The target is the DUF5666 domain-containing protein from Hyalangium minutum.

Target sequence: MGPGSVVRQSAPNTEVFQGTLRALEGDRMRMVDANGYVYEFGVGQQTRIMGPEGESVSPQSLREGMPVRIVTQPGGTENEVVTLQAFNPVSASSQ

Starting nanobody, numbered sequentially: DVQLVESGGGLVHPGGSLRLSCAASGRTDSIYQAGWFRQAPGKDREFVAAIRWRGRIKYYADSVQGRFTISRDNDKNSVYLQMNSLKPEDTAVYYCAAKVLGGPGLPESYYNYWGRGTQVTVSS

Every structure and binding outcome here is computed rather than measured.

## Design 1

Should a binder carrying Y32V, K58V and L106W bind worse than the starting nanobody?

Result: Yes, it is predicted to bind far worse. Originally, Y32 in CDR1 hydrogen-bonds to target E15, K58 in CDR2 lies against target E40 with their backbones paired, and L106 in CDR3 rests on target Y37. The variant cannot be placed reliably on the target, so no single substitution can be blamed. The starting nanobody remains the working design.

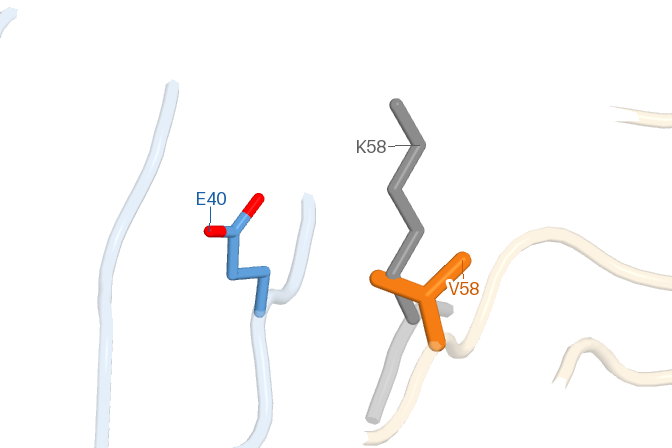
K58V beside target E40, with the old side chain gray, the new one orange and target residues blue. Only one of the repeated predictions is pictured each time, with dashes for its possible hydrogen bonds; the text follows the consensus of the predictions, so the two can differ.

## Design 2

If G55L and I57V in CDR2 were the only changes, would binding stay the same?

Result: No, predicted binding decreases, and both are dropped. L55 reaches target P74, but where I57 contacts target F17, F41, T72 and N79, V57 keeps only F41. The shorter valine may underfill this partly aromatic patch, though its effect is not isolated.

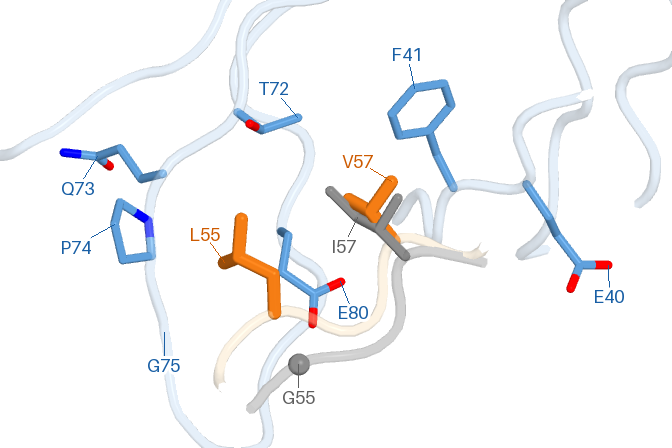
I57V and G55L near target F41, T72 and P74.

## Design 3

Does P104N in CDR3 disrupt association with the target?

Result: No, modelled association improves, and P104N enters the working design. Proline only grazes target E15, whereas asparagine lies against target F17. Removing the rigid proline may let the loop settle there, outweighing the lost hydrogen bond between binder Y32 and target E15.

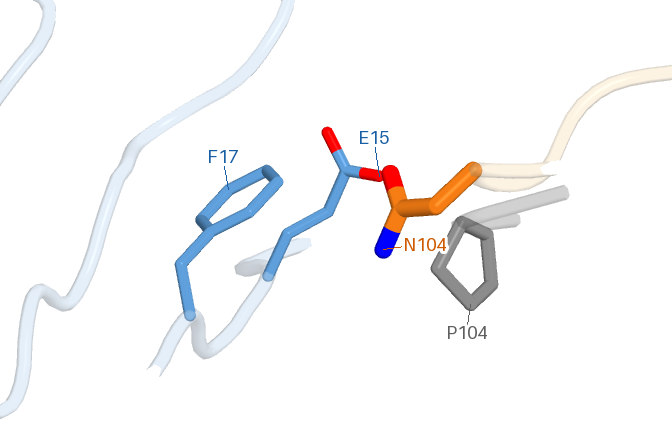
P104N with target E15 and F17.

## Design 4

Should R54K in CDR2 make binding worse than in the working design?

Result: No, predicted binding is about the same, and R54 stays. The arginine has no lasting contact in the working design, and lysine only brushes target N79. Exchanging positive side chains at the interface's edge appears to matter little.

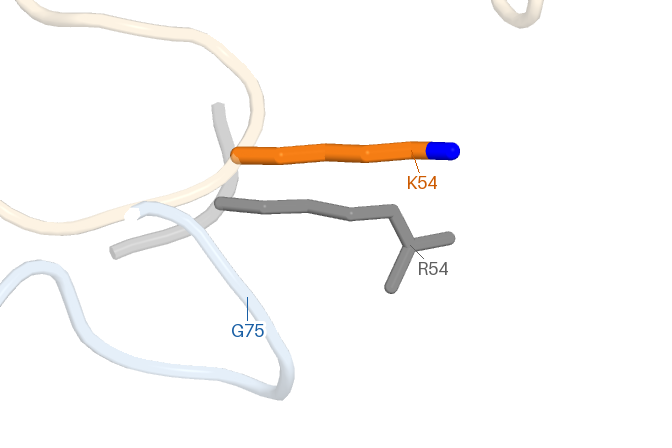
R54K near target G75.

## Design 5

Would binding be unchanged with R56I in CDR2 plus G105K and P107G in CDR3?

Result: No, it is expected to decrease, so none is kept. R56 forms a salt bridge with target D27 and hydrogen bonds with target E78 and E80; I56 instead rests against target G42 and E78. Position 105 makes no stable contact either way, and G107 loses proline's light touch on target Y37. The cause could lie in either loop.

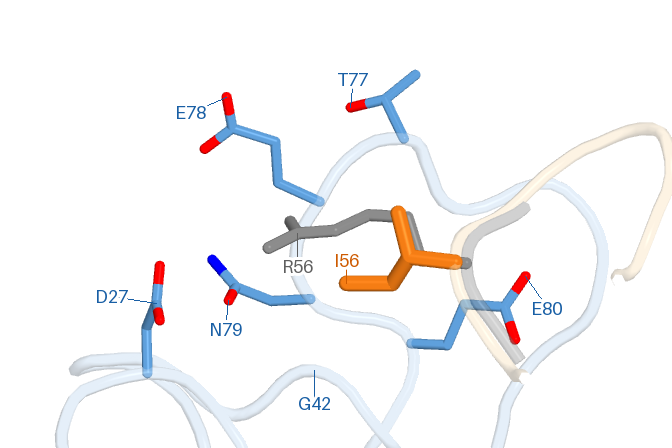
R56I among target D27, G42, E78 and E80.

## Design 6

Does R56I, combined with V100L and G102K in CDR3, disrupt association?

Result: No, predicted association improves, and all three are carried forward. I56 gives up the salt bridge to target D27 but sits against target G42 and E80, keeping its backbone hydrogen bond to E80. L100 has no steady partner, K102 skims target N13, and binder Y32 regains its bond to target E15. The salt bridge seems dispensable, which casts suspicion on the CDR3 substitutions in design 5.

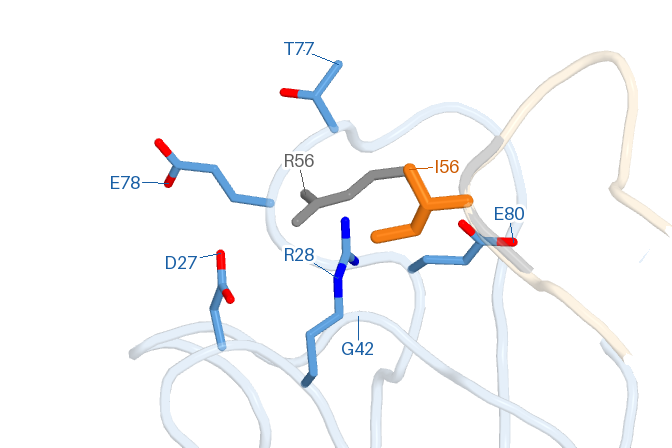
R56I with target D27, R28, G42 and E80.

## Design 7

Should the variant with L101A and G103N in CDR3 bind worse than the working design?

Result: No, it is predicted to bind better, and both are kept. Neither position holds a target contact before or after, so the contacts do not explain the gain. A change in the loop's preferred shape is one possibility.

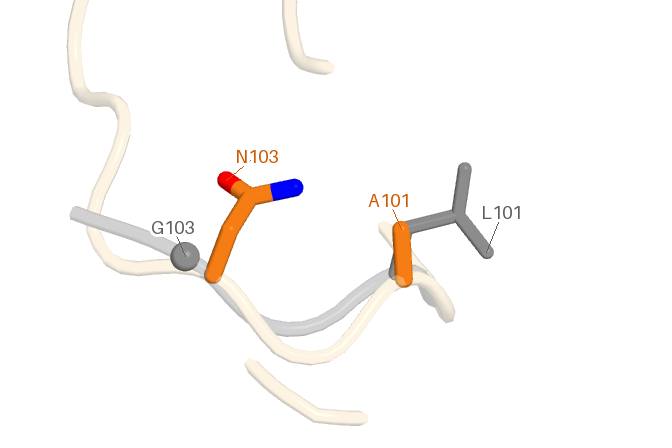
L101A and G103N, with no target residue near enough to draw.

## Design 8

If CDR2 took G55Y, I56Q and I57T, would binding hold steady?

Result: No, computed binding falls, and the working design stands. Y55 meets target P74 and E78, while position 56 remains in glancing contact. T57 keeps target F41 and hydrogen-bonds to target N79, but both it and binder N104 lose target F17. As in design 2, poorer coverage of the aromatic patch is a plausible cause, though both designs also replace G55.

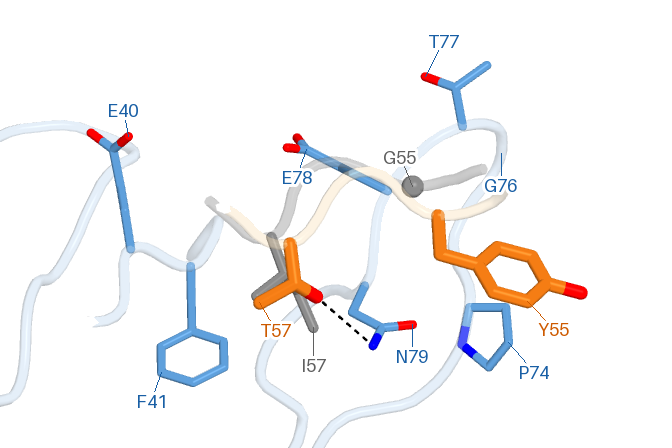
I57T and G55Y near target F41, P74, E78 and N79.

## Design 9

Do T28I in CDR1 and Y110D and Y111F in CDR3 disrupt association?

Result: Yes, modelled association weakens, and they are set aside. None of these positions engages the target steadily, before or after, so the contacts offer no explanation. The tyrosines might support the binder's own loop structure.

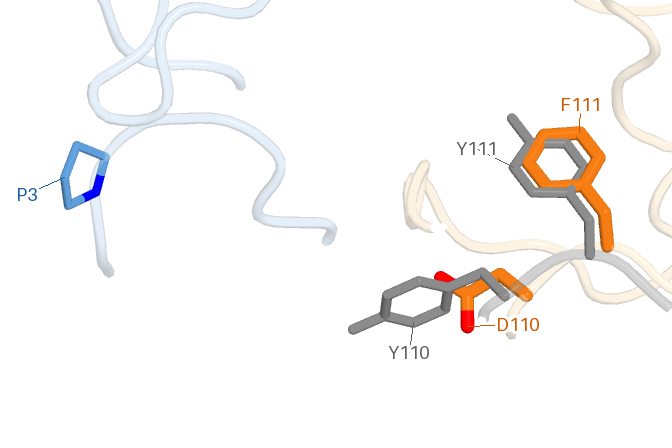
Y110D and Y111F with target P3.

## Design 10

Should G55Y in CDR2, with N104A and Y110L in CDR3, weaken binding?

Result: Yes, predicted binding is far worse, and none is retained. Y55 lies against target P74 and hydrogen-bonds to the backbone of target N13, but A104 loses target F17 and binder D62 slips off target V38. Position 110 still has no stable contact. Each position also changes in an earlier design, yet this large loss cannot be assigned to any one of them.

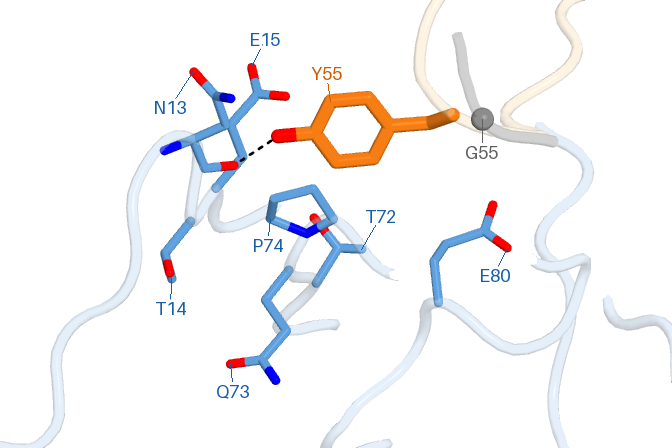
G55Y near target N13 and P74.

## Design 11

If R54K were the only difference from the present working design, would binding remain the same?

Result: Yes, it is expected to stay about the same, and R54 again remains. Neither side chain holds on to the target. Binder Q65 loses a hydrogen bond to target R30 at no evident cost.

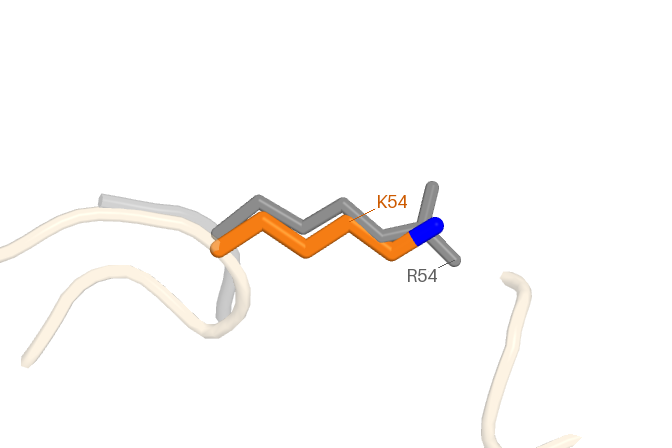
R54K, with no target residue within drawing range.

## Design 12

Does K58T in CDR2 disrupt association?

Result: Yes, predicted association weakens, so K58 stays. Threonine preserves the backbone pairing with target E40 and adds a hydrogen bond to it, but loses lysine's packing. A long, positive side chain probably suits this glutamate better than a short, neutral one.

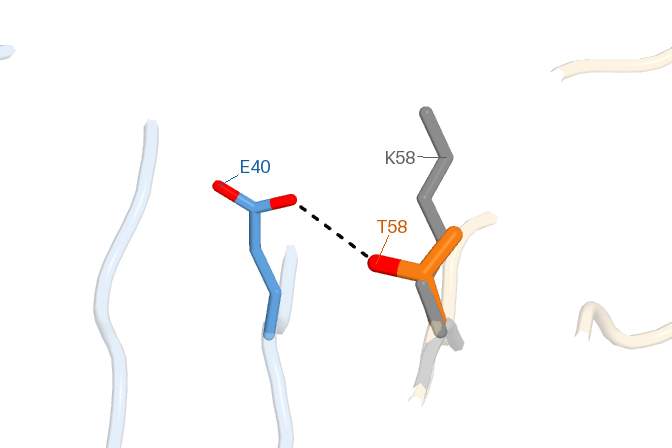
K58T beside target E40.

## Design 13

Should K58S bind worse than the working design?

Result: Yes, it is predicted to bind worse and is dropped. Serine likewise keeps the backbone pairing and trades packing on target E40 for a hydrogen bond. Because serine is unbranched, the shared loss of length or charge is a likelier cause than threonine's branching.

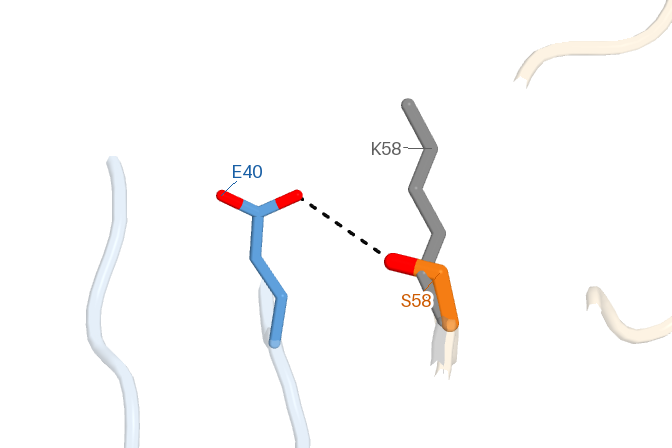
K58S beside target E40.

## Design 14

Would binding stay level with T28I and Q33L in CDR1 plus R54K?

Result: No, computed binding increases, and all three join the working design. Positions 28 and 33 make no lasting target contact, K54 just brushes target N79, and binder N104 loses target F17, so the contacts leave the gain unexplained. Since R54K alone is neutral in earlier designs, an indirect CDR1 effect is plausible but unproven.

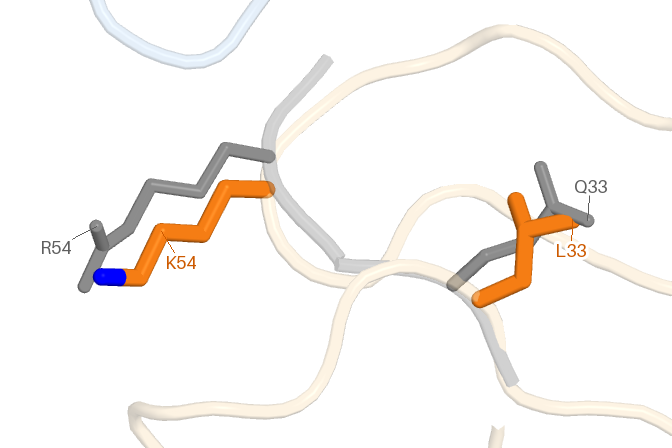
R54K and Q33L, with no target residue close enough to show.

## Design 15

Do R52N and I56S in CDR2, with P107F in CDR3, disrupt association?

Result: Yes, modelled association is far weaker, and all are discarded. N52 loses arginine's salt bridge to target E15. S56 exchanges packing against target E78 and N79 for hydrogen bonds to target E80, while F107, like proline, only grazes target Y37. The lost charge pair and packing are both reasonable suspects.

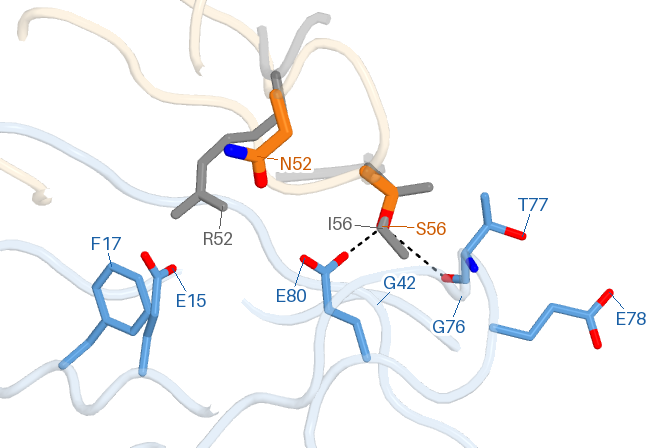
I56S and R52N near target E15, E78 and E80.

## Design 16

Should the variant with Y32F and A34L in CDR1 and I56R in CDR2 bind worse?

Result: No, predicted binding is about the same, and the working design is unchanged. F32 loses only a faint contact with target E15, and position 34 has no steady contact either way. R56 both lies against and hydrogen-bonds to target E78 and E80, suggesting that this acidic loop accommodates arginine as well as isoleucine.

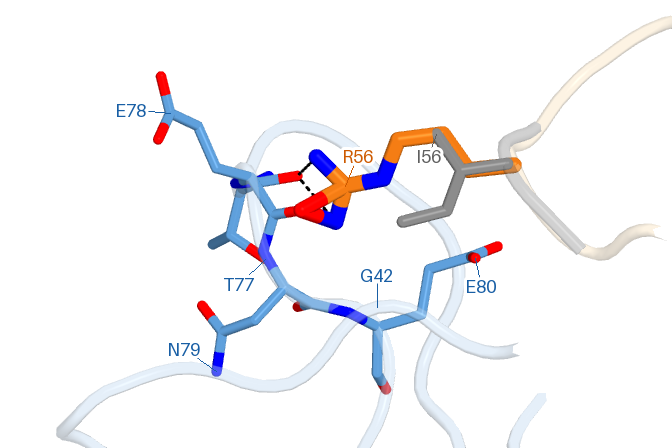
I56R with target E78, N79 and E80.

## What this target wants

The best is design 14, which has a confidently modelled interface and is predicted to bind far better than the start. It carries T28I, Q33L, R54K, R56I, V100L, L101A, G102K, G103N and P104N.

Final sequence: DVQLVESGGGLVHPGGSLRLSCAASGRIDSIYLAGWFRQAPGKDREFVAAIRWKGIIKYYADSVQGRFTISRDNDKNSVYLQMNSLKPEDTAVYYCAAKLAKNNGLPESYYNYWGRGTQVTVSS

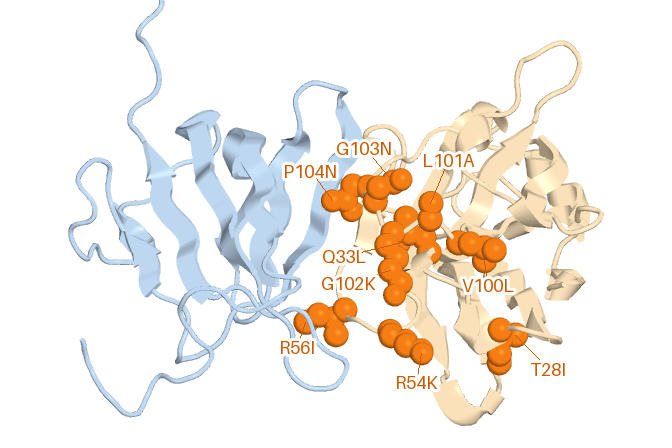
The final complex, with the target pale blue, the binder pale orange and side chains that differ from the start as orange spheres.

The predictions favor an interface carried by CDR2 and the neighboring framework. Binder K58 and Y60 pair their backbones with the target strand at E40 and V38. Binder F47 and L106 cover target Y37, binder Y59 meets target Y39, binder D62 forms a salt bridge with target R22, and binder Q65 rests on target R30 and V38.

Single substitutions support lysine at binder position 58 and asparagine over proline at 104. Combined substitutions suggest keeping arginine at 52 opposite target E15, isoleucine at 57 against target F17 and F41, and glycine at 55. Binder position 56 accepts isoleucine or arginine, and 54 accepts arginine or lysine.

The predictions disfavor short polar side chains at 58, even when they add a hydrogen bond. Less certainly, they disfavor shrinking 52 or 57, enlarging 55 and replacing Y110. They also favor some CDR1 and CDR3 combinations that scarcely contact the target, so contacts alone are an incomplete guide.